A lone aspartate sits in a loop at this binding site, among glycines, small polar residues, lysines and hydrophobic side chains. It belongs to the target, a leucine-rich repeat protein from Gilliamella, or possibly one domain of it. The binder is a nanobody. All structures and outcomes here are computed rather than measured.

Target: MEKFIILLKKKGINYFIKNNKIIIDGNVDLYHTNIKALPNNLSISGHLNLAHSHIEELPQNLVIGGNLNLSYTHIQTLPDNLSVGGDLYLAYSDIKTLPNTFFVEEI

Starting binder: DVQLQASGGGSVQAGGSLRLSCVASQNIFEDFLSGWYRQVPGSQRERVALILFSYKSYAGSVEGRFTISRDNAKNSIYLQMNNLKPEDSAVYYCRATDGNNYWGQGTQVTVSS

Folding the sequences together gives this model.
Amino acid sequence: MEKFIILLKKKGINYFIKNNKIIIDGNVDLYHTNIKALPNNLSISGHLNLAHSHIEELPQNLVIGGNLNLSYTHIQTLPDNLSVGGDLYLAYSDIKTLPNTFFVEEI
Amino acid sequence: DVQLQASGGGSVQAGGSLRLSCVASQNIFEDFLSGWYRQVPGSQRERVALILFSYKSYAGSVEGRFTISRDNAKNSIYLQMNNLKPEDSAVYYCRATDGNNYWGQGTQVTVSS
């Protein structure tokens, strides 16, 4: 939590808190950062770029309105309640399976 | 449990316009990823337009012709569809997600040449 907020401030990214959620109305570029984790209940309305970061897992209830880039990371799994409105990039990640509920409803 | 009700479909000639509406049983569009999808028989649903806070995105095939909007006081999102083409003919569905997916019933859009 605190490390992520410090990083947002260093990058000049505005955020606010509503109903126990951290909300960023815009894009978040964390390309090539040392970040290892994100806080739970994070909503980013635009794109989230985590490519070449040290991200190890995604938090619960992550909502991304645009694209989510996880390329060139060591992430192995995605949370069941991940919501991505745009494209999900996984090239050269350690992902082996997608959650059963990710963007797919029962036929 | 959130219920979504889509309306506003119909038949128009190519070049025409339609406005779709989706009303939610409770306030979900203000804080959660929402949007419009469409489906022709035999194909997967495809994303048309999404909205989250002030951010809006569109499929390339509709960019410049379709506009998504939200009215939080009415618990509603809208899709303004201008310069319609026969390729836009489909059943249109609204969607919102808070971790669970909520879909409206479809509304048919038919564009004749």
């Amino acid at each position: 939590m605190e490390k992520f907020i410090i990083l947002l401030k260093k990058k000049g990214i505005n955020y606010f808190i509503k109903n126990n959620k951290i909300i960023i109305d815009g894009n978040v570029d964390l390309y090539h950062t040392n970040i290892k984790a994100l806080p739970n209940n994070l909503s980013i309305s635009g794109h989230l770029n985590l490519a070449h970061s040290h991200i190890e897992e995604l938090p619960q209830n992550l909502v991304i309105g645009g694209n989510l880039n996880l390329s060139y990371t060591h992430i192995q799994t995605l949370p069941d309640n991940l919501s991505v409105g745009g494209d999900l990039y996984l090239a050269y990640s350690d992902i082996k399976t997608l959650p059963n509920t990710f963007f797919v409803e029962e036929i | 449990d959130v219920q979504l009700q889509a309306s506003g479909g119909g038949s128009v000639q190519a070049g025409g316009s339609l406005r779709l509406s989706c009303v939610a049983s409770q306030n979900i569009f203000e804080d959660f990823l929402s949007g419009w999808y469409r489906q022709v028989p035999g194909s997967q649903r495809e994303r048309v337009a999404l909205i989250l806070f002030s951010y809006k995105s569109y499929a390339g095939s509709v960019e410049g012709r379709f506009t998504i909007s939200r009215d939080n006081a009415k618990n509603s999102i809208y899709l303004q569809m201008n310069n319609l083409k026969p390729e836009d003919s489909a059943v249109y569905y609204c969607r919102a997600t808070d971790g669970n997916n909520y879909w409206g019933q479809g509304t048919q859009v038919t564009v004749s040449s």

Numbering runs sequentially along each chain, not by an antibody scheme. In the starting model, the binder's CDR1 loop pairs with target Lys18, CDR2 stretches from target Asp25 across several glycines, and CDR3 reaches target Phe103. Each mutant is made from, and compared with, the best binder so far, called the parent.

Q: Is a gain, a loss or no change predicted from Leu50→Lys?

A: A loss. In the parent, this CDR2 leucine rests against target Gly85. With lysine, the complex cannot be modelled with confidence. Glycine has no side chain to pair with a charge, so lysine may be a poor neighbour.

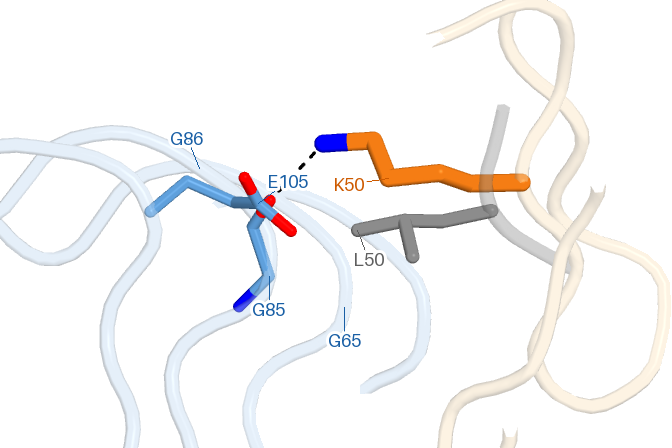
Leu50→Lys near target Gly65, Gly85 and Gly86, with the old side chain gray, the new one orange and target residues blue. Here and below, any dashes link polar atoms that lie close in one sampled model; only those that persist from model to model count as bonds in the text.

Q: Could you help me understand how Tyr55→Pro affects recognition of the target?

A: Predicted recognition suffers. The CDR2 tyrosine lies over target Ser45, Gly46, Gly65 and Gly66 and hydrogen-bonds to His47, whereas the mutant finds no reliable placement. Glycines leave backbone exposed for a flat ring to cover, which proline probably cannot do.

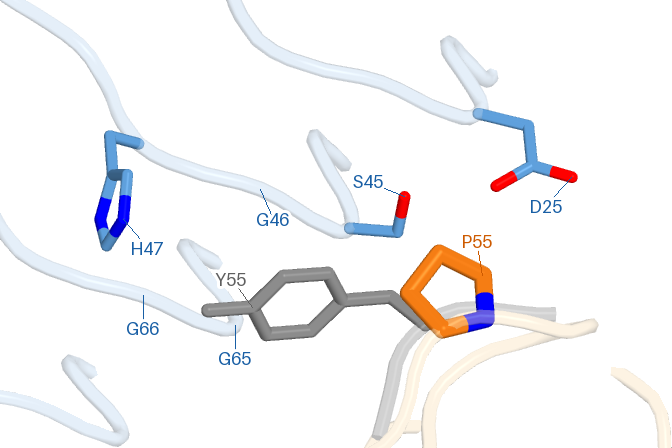
Tyr55→Pro near target Ser45, Gly46, His47, Gly65 and Gly66.

Q: If Leu50→Phe went into the binder, would the complex be more or less stable?

A: Less stable, by prediction. Leucine's contact with target Gly85 again gives way to an uncertain arrangement. Phenylalanine is hydrophobic too, so shape seems to matter as well as greasiness.

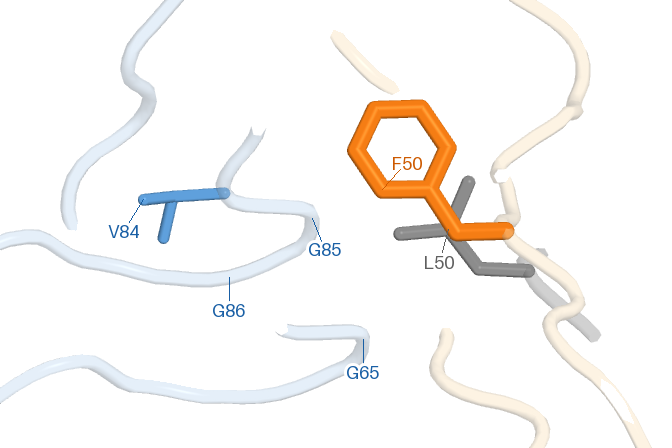
Leu50→Phe near target Gly65, Val84, Gly85 and Gly86.

Q: Which way does predicted affinity move with Phe53→Tyr?

A: Upward, and this mutant becomes the parent. The CDR2 ring keeps its contacts with target Ile23, Asp25 and Ser45 but leaves Ser43. A hydroxyl may suit these partly polar surroundings, though no new hydrogen bond appears to explain the gain.

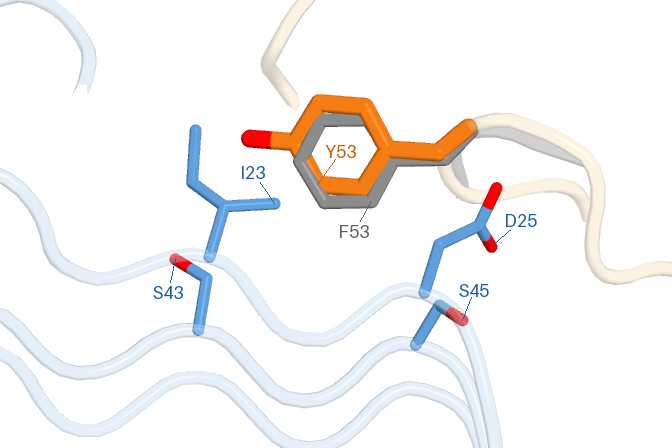
Phe53→Tyr near target Ile23, Asp25, Ser43 and Ser45.

Q: Does Arg95→Val + Thr97→Ser make this a weaker binder?

A: No, it is predicted to be stronger, and both CDR3 replacements are kept. In the parent, Arg95 only grazes target Phe103, and Thr97 only grazes Ser83. Now Val95 and Ser97 both press against target Phe102 and Phe103, Ser97 hydrogen-bonds to Ser83, and the binder's framework Trp103 reaches Phe102. Smaller side chains may let the rings nestle closer, but neither replacement can be credited alone.

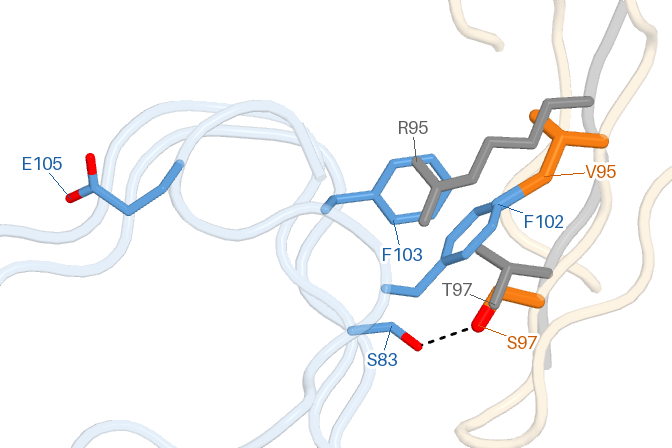
Arg95→Val + Thr97→Ser near target Ser83, Phe102 and Phe103.

Q: Gain, loss or no change from Asp98→Asn?

A: Essentially no predicted change, so the parent stays. Either CDR3 side chain just brushes target Asn61, Val63 and Ser83, suggesting that the charge matters little. Binder Val95 and Trp103 lose touch with target Phe102, at no evident cost.

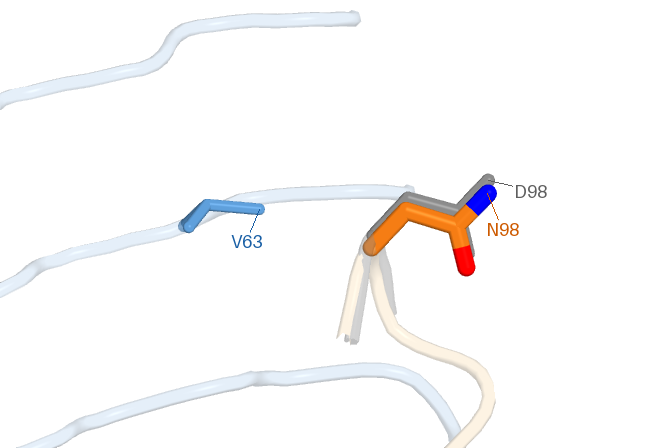
Asp98→Asn near target Val63.

Q: What does Leu33→Arg + Leu50→Pro do to recognition?

A: It suffers in the model. Leu33, in CDR1, lies against target Val63, Gly65 and Phe103; arginine instead hydrogen-bonds to Ser83 and meets Val84 and Gly85. Pro50 gives up leucine's contacts with target Gly85 and Phe103 and scarcely reaches Gly65. Binder Ser97 loses its hydrogen bond. New contacts, including a salt bridge from binder Arg47 to target Asp87, apparently fail to compensate.

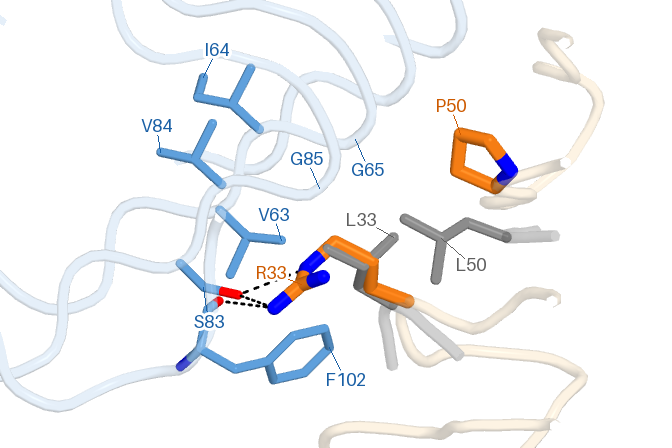
Leu33→Arg + Leu50→Pro near target Val63, Gly65, Ser83, Val84 and Gly85.

Q: With Gly99→Asp, would the complex be more or less stable?

A: Far less stable, as computed. The backbone of this CDR3 glycine hydrogen-bonds to target Ser83. Aspartate loses that bond and makes only a glancing contact with Asn61, while binder Leu33 leaves target Gly65 and Val95 leaves Phe102. The loop may need glycine's small size or flexibility to sit properly.

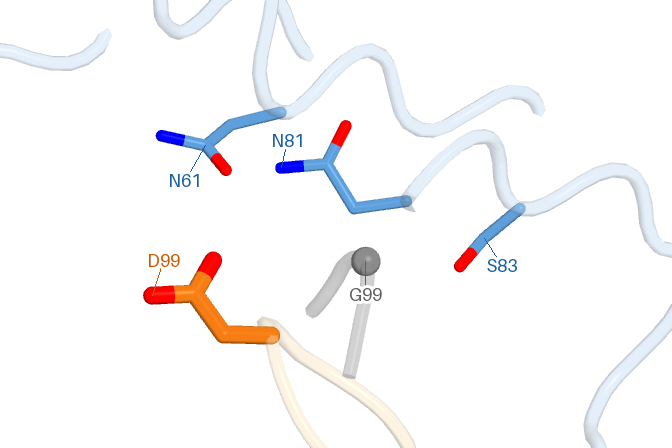
Gly99→Asp near target Asn61, Asn81 and Ser83.

Q: In which direction does Leu52→Phe move the affinity?

A: Upward, in the prediction, making this the new parent. The CDR2 leucine touches only target Ser45, but the ring spans Ser43, Ile44, Ser45 and Val63. Binder Asp31 also settles against target Lys18. The broader side chain plausibly covers surface that leucine leaves bare.

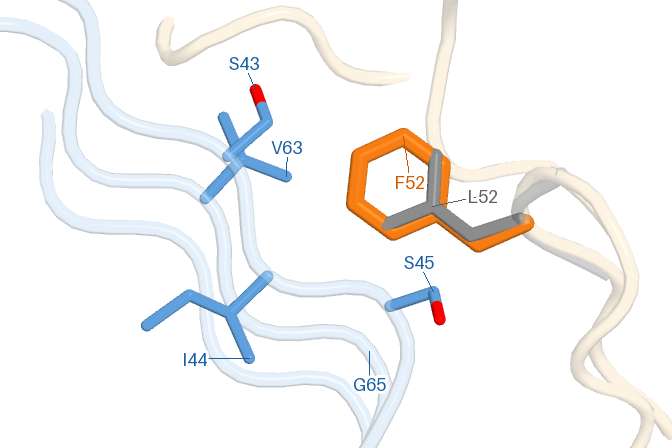
Leu52→Phe near target Ser43, Ile44, Ser45 and Val63.

Q: Is the binder weaker with Leu50→Gly?

A: Yes, predicted binding weakens. Leucine's contact with target Gly85 disappears, and glycine makes no lasting contact of its own. Given the lysine and phenylalanine mutants, this spot seems to prefer leucine's particular size and nonpolar shape.

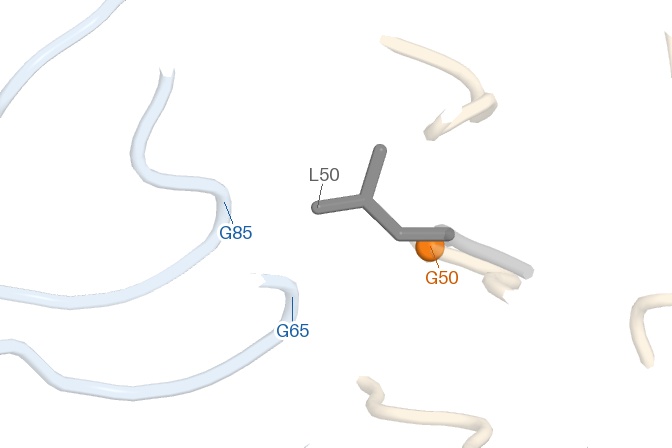
Leu50→Gly near target Gly65 and Gly85.

Q: Does Asp31→Gly bring a gain, a loss or no change?

A: No real change is predicted, and the parent stands. The CDR1 aspartate leans on target Lys18 and forms a salt bridge with it; glycine merely skims Lys21. The bridge looks dispensable, perhaps because binder Glu30 also pairs with Lys18.

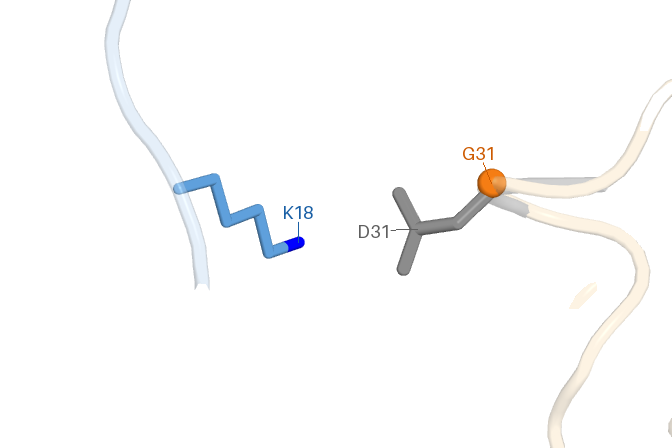
Asp31→Gly near target Lys18.

Q: I wonder how Asp31→Glu affects recognition?

A: Modelled recognition looks essentially the same, so aspartate stays. The longer acid preserves both the packing and the salt bridge with target Lys18. Since glycine also serves, the position appears tolerant.

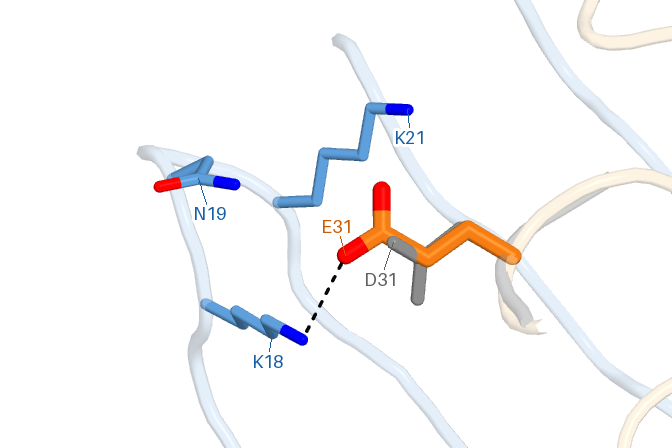
Asp31→Glu near target Lys18, Asn19 and Lys21.

Q: Would Tyr53→Arg + Tyr55→Pro leave the complex more or less stable?

A: Much less stable, the model predicts. Tyr53 covers target Phe16, Ile23, Asp25 and Ser45. Arginine keeps Phe16 and forms a salt bridge with Asp25, but brings its positive charge near Lys18. Pro55 retains target Ser45 and abandons the glycines, and binder Ser54 loses both hydrogen bonds to Asp25. Proline is harmful alone in the earlier mutant, so arginine's share is unclear.

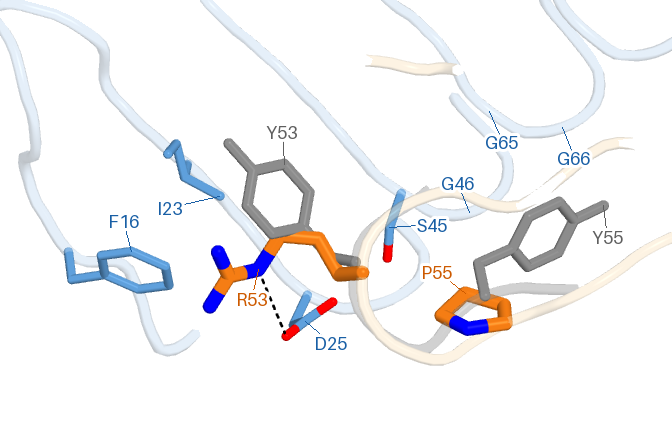
Tyr53→Arg + Tyr55→Pro near target Phe16, Ile23, Asp25, Ser45 and Gly65.

Q: Which way does affinity go with Leu50→Met + Phe52→Val?

A: Steeply downward, by prediction. Methionine maintains the contact with target Gly85, but valine keeps only Ser45 of the ring's partners. Binder Leu33 shifts from target Val63 toward Ser83, Val84 and Gly85, while binder Tyr53 and the Ser54 backbone lose hold of Asp25. Removing the ring is a plausible cause, though methionine may contribute.

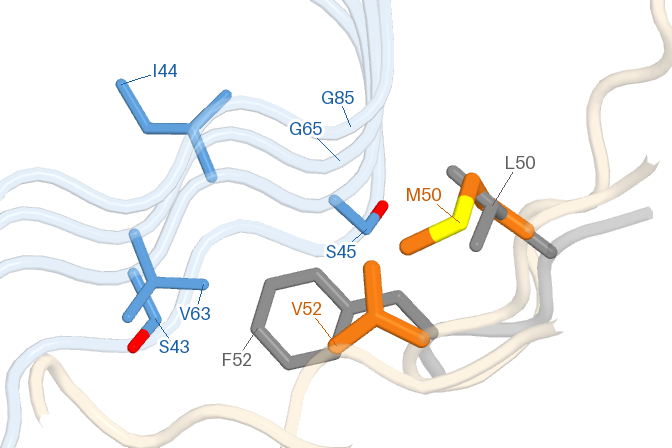
Leu50→Met + Phe52→Val near target Ser43, Ile44, Ser45, Val63 and Gly85.

Q: Does Tyr53→Gly + Asn101→Ser weaken the binder?

A: Yes, weaker binding is expected. Glycine surrenders the tyrosine's broad footprint and hardly reaches target Asp25. In CDR3, Ser101 still lies against target Phe102 but trades asparagine's hydrogen bond to Ser83 for one to the Phe102 backbone. The lost ring probably matters, but the two effects cannot be separated.

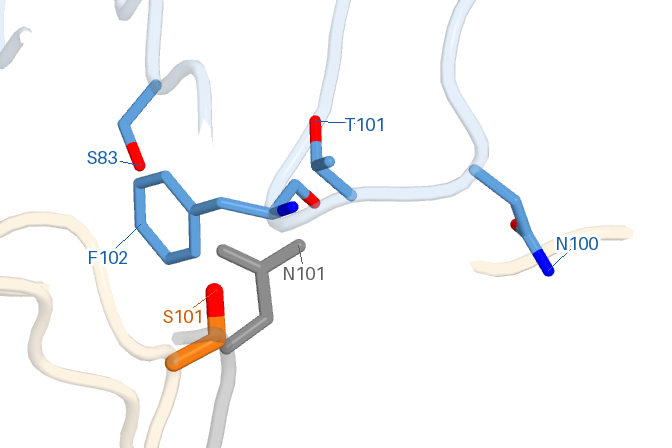
Tyr53→Gly + Asn101→Ser near target Ser83 and Phe102.

Q: Gain, loss or no change from Asp98→Gly?

A: No appreciable predicted change, and the parent is retained. Aspartate lightly touches target Lys21, Asn61 and Val63; glycine is just as faint against Val63 and Ser83. As with asparagine, the result suggests that this side chain contributes little.

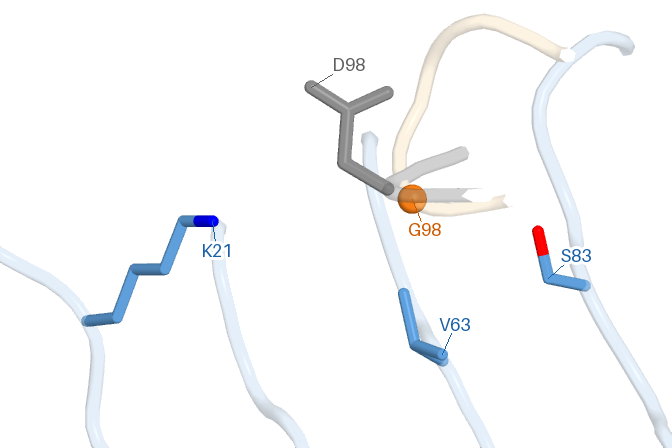
Asp98→Gly near target Lys21, Val63 and Ser83.

The best design overall carries Leu52→Phe + Phe53→Tyr + Arg95→Val + Thr97→Ser. It is predicted to bind far better than the starting binder, with a confidently modelled interface.

Final binder: DVQLQASGGGSVQAGGSLRLSCVASQNIFEDFLSGWYRQVPGSQRERVALIFYSYKSYAGSVEGRFTISRDNAKNSIYLQMNNLKPEDSAVYYCVASDGNNYWGQGTQVTVSS

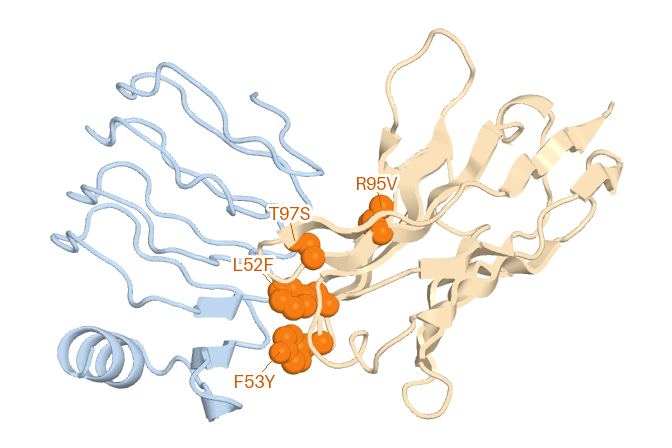
The final complex, with the target pale blue, the binder pale orange and the changed side chains as orange spheres.

For this target, the predictions favor aromatic rings in CDR2: Phe52 over target Ser43 to Ser45 and Val63, Tyr53 over Phe16, Ile23 and Asp25, and Tyr55 over the glycines. Between the tyrosines, Ser54 hydrogen-bonds to the lone aspartate, Asp25. Leucine suits binder position 50, against target Gly85, and Leu33 covers target Val63 and Gly65.

In CDR3, they favor compact Val95 and Ser97 as a pair against target Phe102, which framework Tyr37 and Trp103 also touch. Ser97 and Asn101 supply hydrogen bonds to target Ser83, and position 99 does best left as glycine. Binder positions 31 and 98 tolerate the replacements tried.

The predictions argue against lysine, phenylalanine or glycine at 50, proline at 55, aspartate at 99, and combinations that strip the rings from 52 or 53. In these mutants, a new salt bridge does not make up for lost packing.